A leucine on a helix of Antitermination protein Q marks the middle of this binding site, offering a hydrophobic foothold among charged neighbours. The binder is a 68-residue minibinder that meets it with two strands, a loop and a helix.

The target's sequence: MRDMQKVLDLWGGWAAADSSGIDYSHIAAGFKGLLPQGGKTRLCCTDDDALIIEGCLARLREKKPYEHSLLVAHYLYGISKRKIAKAQKKDEKLIRIEIQMAEGFIDGCLSMLDIRLDLDC

The starting binder: QPLIVFDRDYDLYAAGDDAPAIALRFVRRRLAREAAANPGARVRFRGRFRYRNANGEPREVTVDLESQ

Co-folded model of the target and the binder:
Amino acid sequence: MRDMQKVLDLWGGWAAADSSGIDYSHIAAGFKGLLPQGGKTRLCCTDDDALIIEGCLARLREKKPYEHSLLVAHYLYGISKRKIAKAQKKDEKLIRIEIQMAEGFIDGCLSMLDIRLDLDC
Amino acid sequence: QPLIVFDRDYDLYAAGDDAPAIALRFVRRRLAREAAANPGARVRFRGRFRYRNANGEPREVTVDLESQ
Repeated sequence: MRDMQKVLDLWGGWAAADSSGIDYSHIAAGFKGLLPQGGKTRLCCTDDDALIIEGCLARLREKKPYEHSLLVAHYLYGISKRKIAKAQKKDEKLIRIEIQMAEGFIDGCLSMLDIRLDLDC
Repeated sequence: QPLIVFDRDYDLYAAGDDAPAIALRFVRRRLAREAAANPGARVRFRGRFRYRNANGEPREVTVDLESQ
């Protein structure tokens, strides 16, 4: 069983390390004032893993754009689930469930591809 | 000004019709990173990305950019 929090944390580090050409600025604007300060060095997945994960995230964005925005807010921008819930005026338990469902979607995509990621080693 | 050239082949999975946008973002990111690592040089990055479109048909997209 793959640890999807680890996968998406590593993807987030990869995506955050280089902000040029970012397509996620609209999500960042929706959480202005909640973004963590400081450019901490983050652990990153490999470029090969990131390309696979980016494809899965594109499928999520197409099918469930709100869930996609929650993954980006949490894993790319580092916004806590509690702060997301306050910003969205929702119960924190609901935000945790929605993120968990989004994680399950990406896990399902990876399972269907039957690919071993570099991070699995 | 020296020119540093990268030429890489990639396979994209699950990307479908989003593959060109993913490829473009990836090359822009790599180009910015390589340019920062090599001040005083121009960097050219060419990526060839194999994928399957929404209909399952094999496709390829090439993204070829320079750091200016």

That leucine is target L51. Every structure and effect described here is predicted, and none is measured. Each trial makes substitutions in the binder and is compared with the working design, the best one up to that point.

Binder A14, in the loop, touches target C56 and L113 and forms a backbone hydrogen bond with target R59, while R25, on the binder's helix, pairs with target E54. Is A14R+R25P an improvement or a regression?

A large predicted regression, with no reliable bound arrangement. Arginine may fit the hydrophobic patch poorly and proline may disrupt the helix, but their effects cannot be separated.

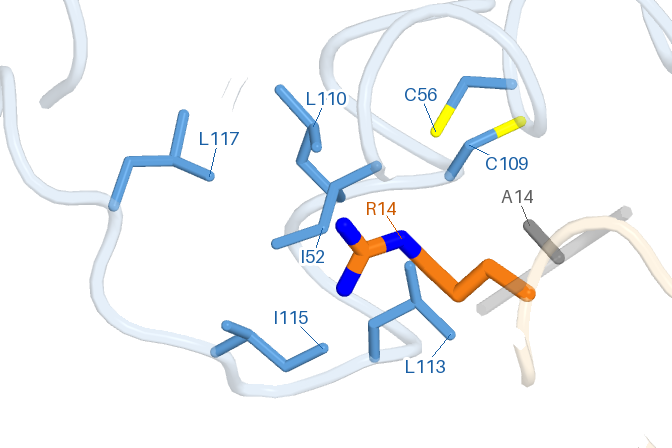
A14R laid onto the earlier pose, with the old side chain gray, the new one orange and target residues, including C56, C109 and L113, blue. Each close-up shows one of several predicted models, with close polar atoms joined by dashes; the text goes by what most predictions agree on, which may be fewer bonds.

Binder F49, on the second strand, rests against target L51. True or false: F49I would boost affinity?

False; predicted affinity falls sharply, and the binder finds no convincing placement. Isoleucine is also hydrophobic, but its shorter, branched shape may fail to fill the ring's space.

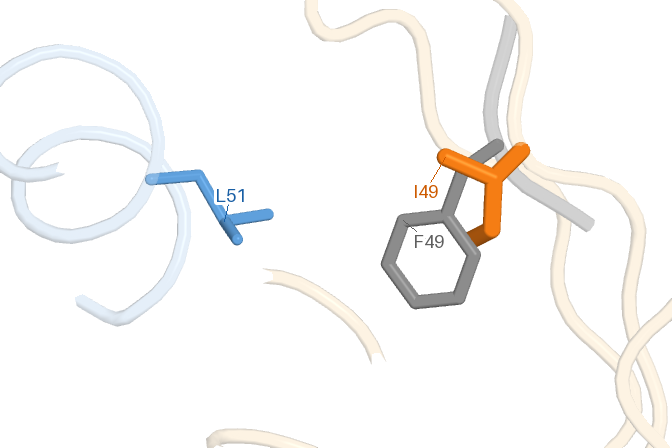
F49I laid onto the earlier pose beside target L51.

Binder A21, on the helix, has no lasting contact with the target. If we introduce A21E, should we expect the binder to improve?

Yes, a large improvement is expected, and A21E enters the working design. The glutamate forms a salt bridge with target R61, while binder R29 loses a hydrogen bond to the backbone of target W14. The charge match is plausible, but may not account for so large a gain.

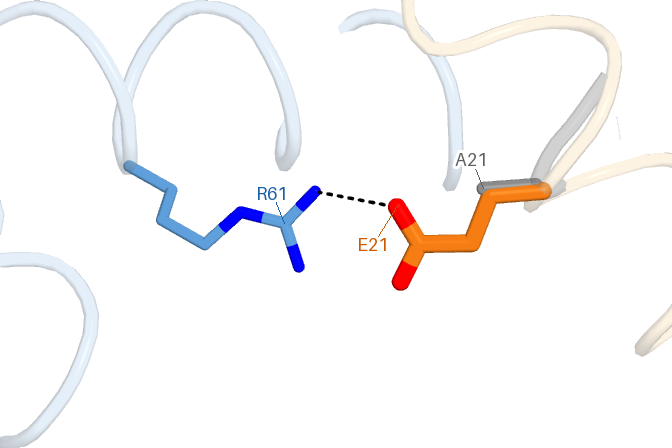
A21E with target R61.

Binder F26, on the helix, lies against target W14, D47 and L51. Would F26Y strengthen the grip?

No, the modelled grip weakens greatly. Tyrosine keeps target D47 and L51, loses W14 and hydrogen-bonds to D48, while binder Y13 and R29 also lose contacts. Accommodating a polar hydroxyl here probably shifts the surrounding interface.

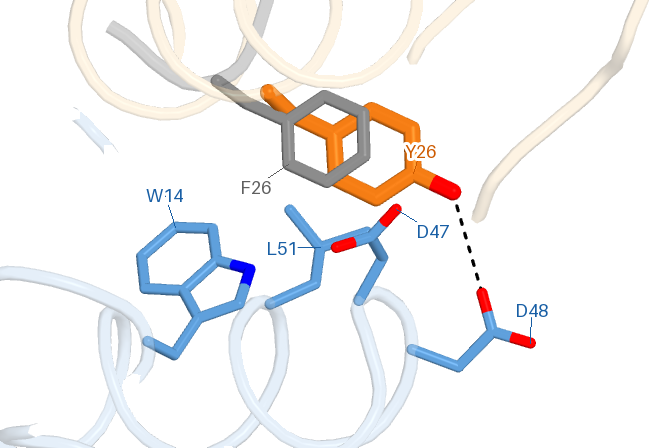
F26Y among target W14, D47, D48 and L51.

Binder R29, further along the helix, touches target W14, A15 and D18, hydrogen-bonds to the target's A15 backbone and S20, and pairs with its D23. What does R29Y do to affinity?

It reduces predicted affinity. Tyrosine lies against target W14, A17 and S19 without those hydrogen bonds or the salt bridge, suggesting that a flexible, positive side chain suits this spot better.

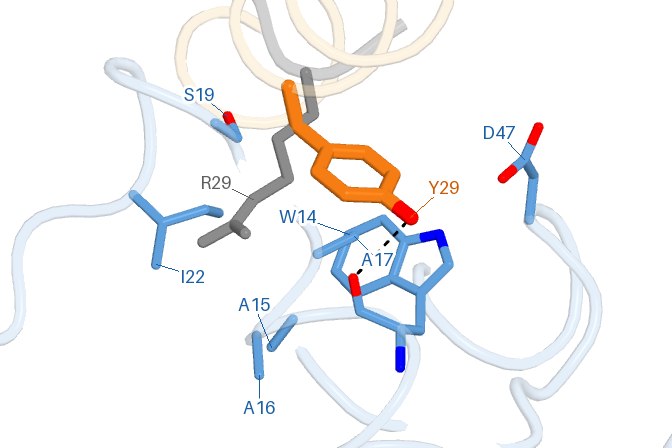
R29Y near target W14, A15, A17 and S19.

In the working design, loop residue A14 touches target G55, C56 and L113 and has a backbone hydrogen bond with target R59. Is binding enhanced by A14L?

Yes, predicted binding is enhanced, and A14L is carried forward. Leucine keeps those contacts and also reaches target C109, probably filling hydrophobic space that alanine leaves empty.

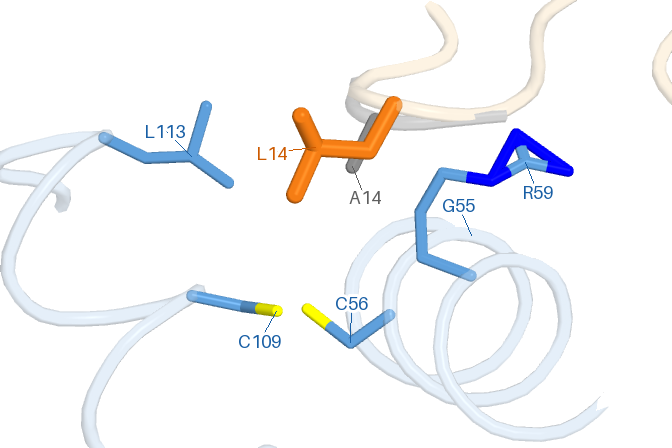
A14L with target G55, C56, R59, C109 and L113.

Binder Y13, in the loop, touches target I52, L113 and I115. Binder R29 touches target W14 and A15, bonds to the latter's backbone and pairs with target D23. Is Y13K+R29K an improvement or a regression?

A predicted improvement, and both substitutions are kept. Binder K13 touches only target L113, while K29 hydrogen-bonds to the backbones of target W14, A15 and A17. Binder R33 gains a salt bridge with target D18, and binder F49 leaves target L51. Lysine's charged tip may suit the carbonyl oxygens where the target helix ends, though neither substitution can be credited alone.

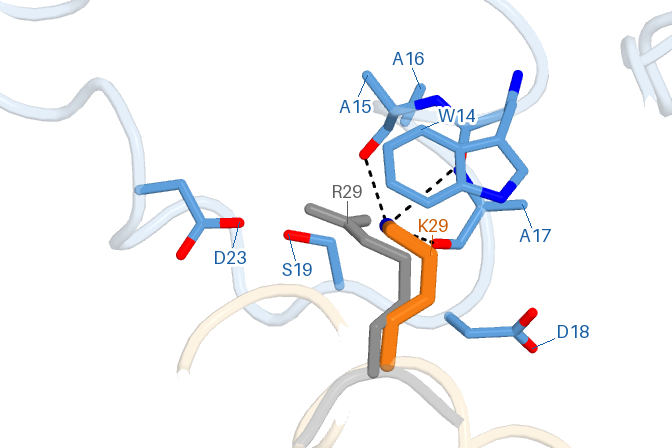
R29K beside target W14, A15, A17, D18 and D23.

Binder L14 nestles among target G55, C56, R59, C109 and L113, whereas V27, on the binder's helix, makes no stable target contact. True or false: L14N+V27D would boost affinity?

False; computed affinity drops steeply, and no dependable complex emerges. Asparagine may be too polar for the patch, or aspartate may destabilize the binder's own fold.

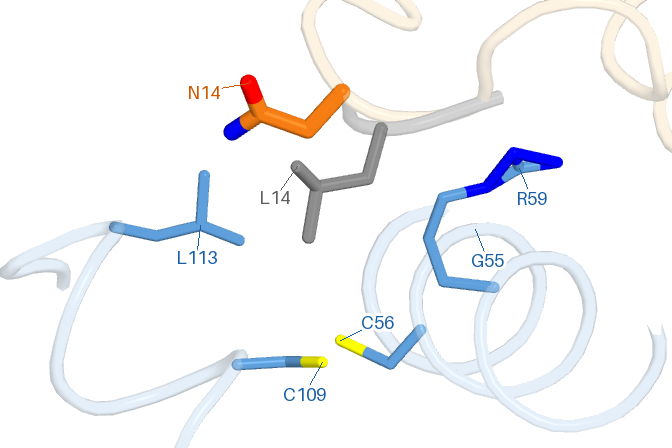
L14N laid onto the earlier pose near target C56, C109 and L113.

Binder D18, early in the helix, touches target A58 and forms salt bridges with target R59 and R61. Should we expect D18L to improve the binder?

No, the prediction shows no meaningful change, so aspartate stays. Leucine contacts target A58, R61 and E62, and binder R25 gains a hydrogen bond to target Y24. These may offset the lost salt bridges.

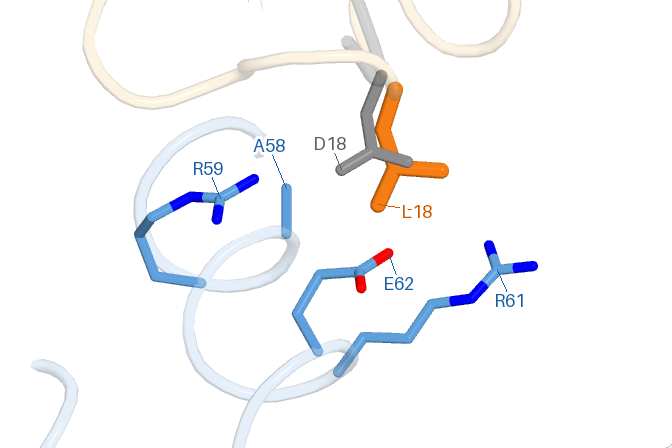
D18L with target A58, R59, R61 and E62.

Binder L12, on the first strand, touches target L51, and binder D18 pairs with target R59 and R61. Would L12M+D18S strengthen the grip?

No, modelled binding stays roughly where it was, and neither is adopted. Methionine still covers target L51, serine hydrogen-bonds to target R61, and binder F49 regains its contact. Both replacements seem to be adequate stand-ins.

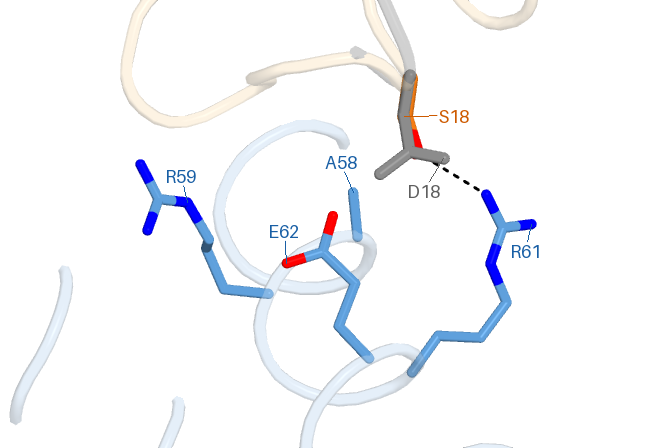
D18S with target A58, R59, R61 and E62.

Binder L12 leans on target L51. What does L12S do to affinity?

It greatly reduces predicted affinity. Serine makes no persistent contact, and the adjoining loop shifts: binder K13 trades target L113 for I52, and binder L14 trades target G55 and C56 for L51. A sizeable hydrophobic side chain at position 12 probably keeps the loop aligned with its patch.

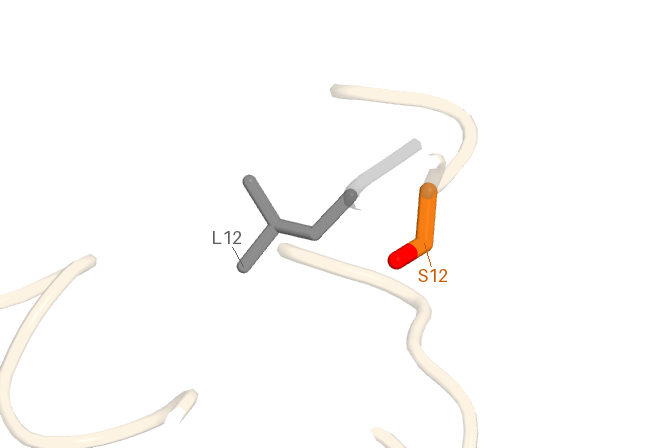
L12S with the old binder laid onto the new pose and no target residue near enough to draw.

Binder R33, late in the helix, forms salt bridges with target D18 and D47. Is binding enhanced by R33F?

No, predicted binding is greatly diminished. Phenylalanine finds no steady partner, and distant binder D18 loses its salt bridges too. A positive charge between the target's aspartates likely helps orient the whole helix.

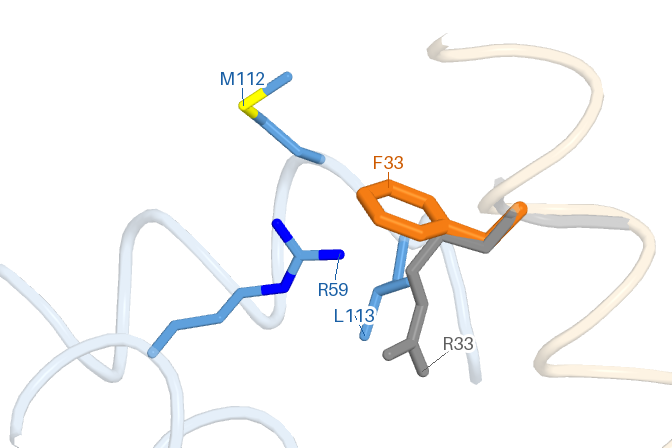
R33F with the old binder laid onto the new pose, showing target R59, M112 and L113.

Binder I22, on the helix, sits against target E54. Is I22R an improvement or a regression?

A large computed regression. The arginine ends up near the positive target R59, while binder L14 loses target C109 and binder D18 loses target A58 and its bridge to R61. Charge repulsion and extra length probably unsettle this region.

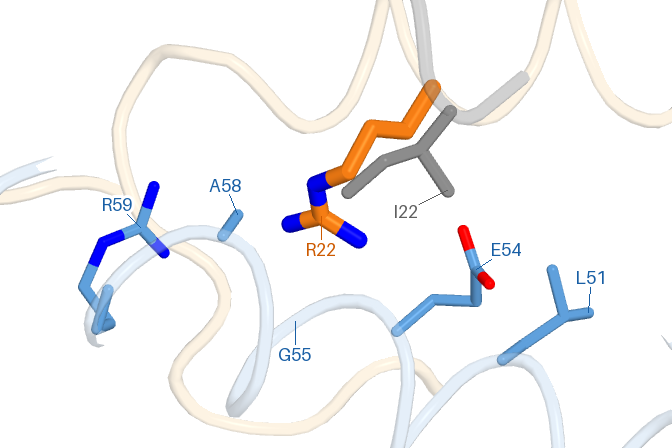
I22R among target L51, E54, A58 and R59.

The ring of binder F26 spans target W14, D47 and L51. True or false: F26L would boost affinity?

False; predicted affinity stays level, and phenylalanine remains. Leucine retains target D47 and L51 but not W14. Neither the ring nor that tryptophan contact seems essential, which points to the hydroxyl as tyrosine's problem.

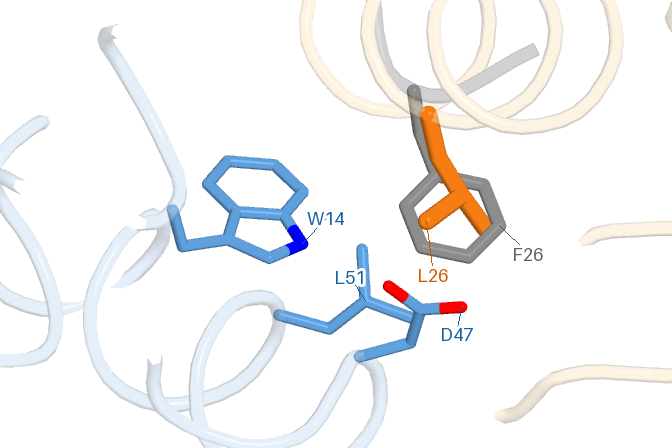
F26L with target W14, D47 and L51.

Binder D18 still touches target A58 and pairs with target R59 and R61. If we introduce D18Y, should the binder improve?

No meaningful change is expected, and the working design stands. Like leucine, tyrosine contacts target A58, R61 and E62, with binder R25 bonding to target Y24. This position appears to accept quite varied chemistry.

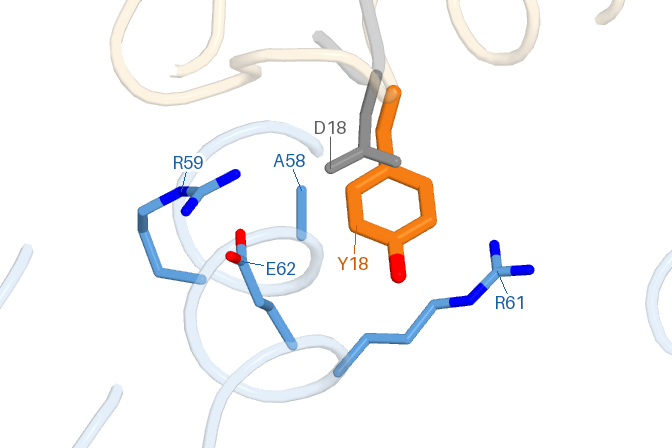
D18Y with target A58, R59, R61 and E62.

Binder E21 forms a salt bridge with target R61. Would E21K strengthen the grip?

No, predicted binding is about the same, and glutamate stays. Lysine holds no steady target contact, so the bridge alone does not explain the earlier gain over alanine. Binder R25 no longer sits near target R61, and relief of that repulsion may compensate.

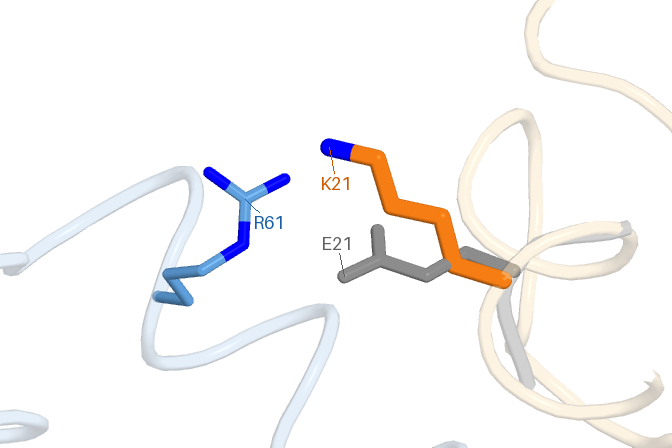
E21K with target R61.

Binder F26 touches target W14, D47 and L51, and binder K29 bonds to the backbones of target W14, A15 and A17. What does F26L+K29M do to affinity?

It sharply reduces computed affinity. Leucine keeps the ring's partners, but methionine lies against target W14, A17 and D18 without hydrogen bonds, and binder R33 loses its salt bridges. Since F26L alone is tolerated, suspicion falls on K29M or the combination.

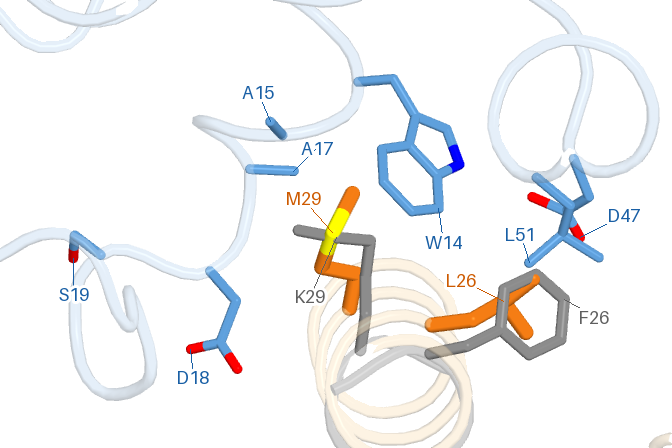
F26L+K29M near target W14, A17, D18, D47 and L51.

The working design still has F26 against target W14, D47 and L51. Is binding enhanced by F26M?

No, predicted binding is essentially unaltered, and the substitution is not kept. Methionine reaches the same partners, apparently supplying enough nonpolar surface. Elsewhere, binder F49 returns to target L51 and binder E21 loses its salt bridge.

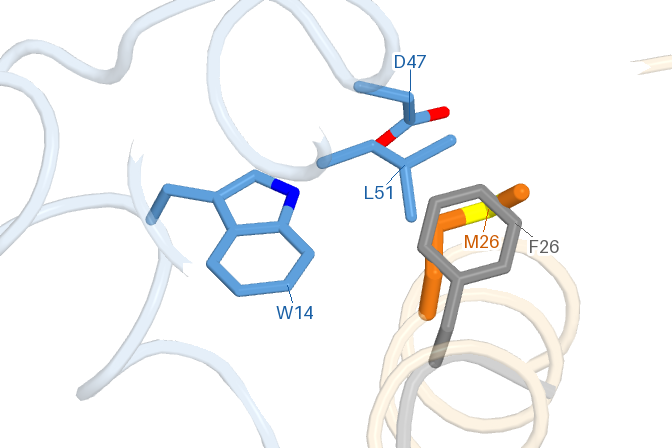
F26M with target W14, D47 and L51.

Binder K29 touches target W14, A15 and D18 and donates hydrogen bonds to the backbone there. Is K29M alone an improvement or a regression?

A large predicted regression. Methionine still touches target W14 and D18, but the hydrogen bonds vanish and binder R33 lets go of target D18. As methionine is similar in size, lysine's charged tip is probably what matters.

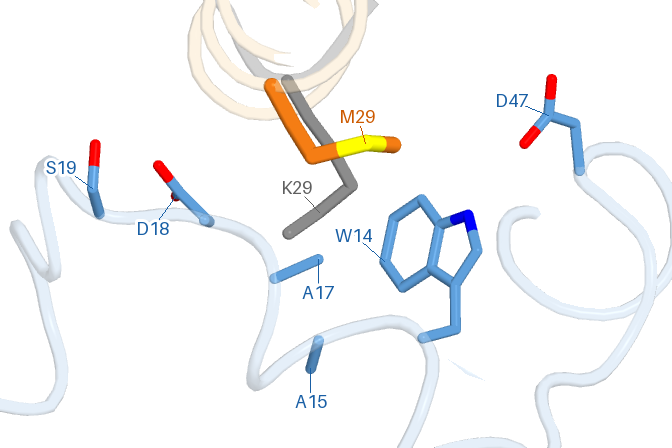
K29M near target W14, A15, A17 and D18.

The best design overall carries Y13K+A14L+A21E+R29K and is predicted to bind far better than the start, with a confidently modelled interface.

Its sequence: QPLIVFDRDYDLKLAGDDAPEIALRFVRKRLAREAAANPGARVRFRGRFRYRNANGEPREVTVDLESQ

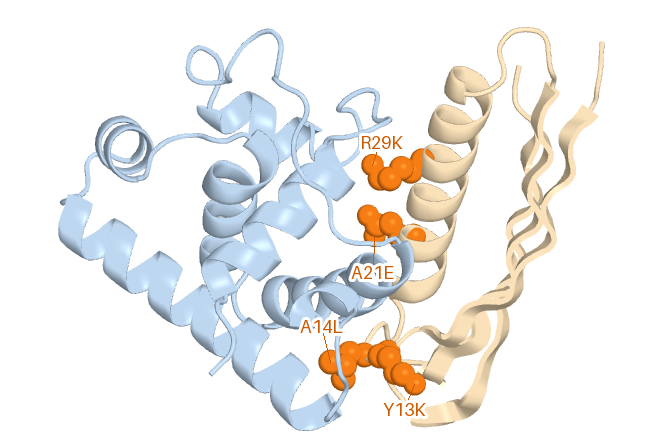
The whole final complex, with the target pale blue, the binder pale orange and the side chains of Y13K+A14L+A21E+R29K as orange spheres.

What, then, does this target want from a binder? The predictions favor nonpolar cover for target L51: leucine or methionine at binder position 12, and phenylalanine, leucine or methionine at 26. Binder position 49 prefers phenylalanine to isoleucine, although its target contact comes and goes. At binder position 14, leucine suits the patch around target C56, C109 and L113 better than alanine does.

Along the binder's helix, they favor a positive hydrogen-bond donor such as lysine at 29, facing the backbone of target W14, A15 and A17, and arginine at 33, between target D18 and D47. Binder position 21 does much better with glutamate than alanine, though lysine later serves about as well, and binder position 18 is permissive.

The predictions argue against serine at binder position 12, arginine in place of isoleucine at 22, tyrosine at 26, and uncharged hydrophobic replacements at 29 or 33.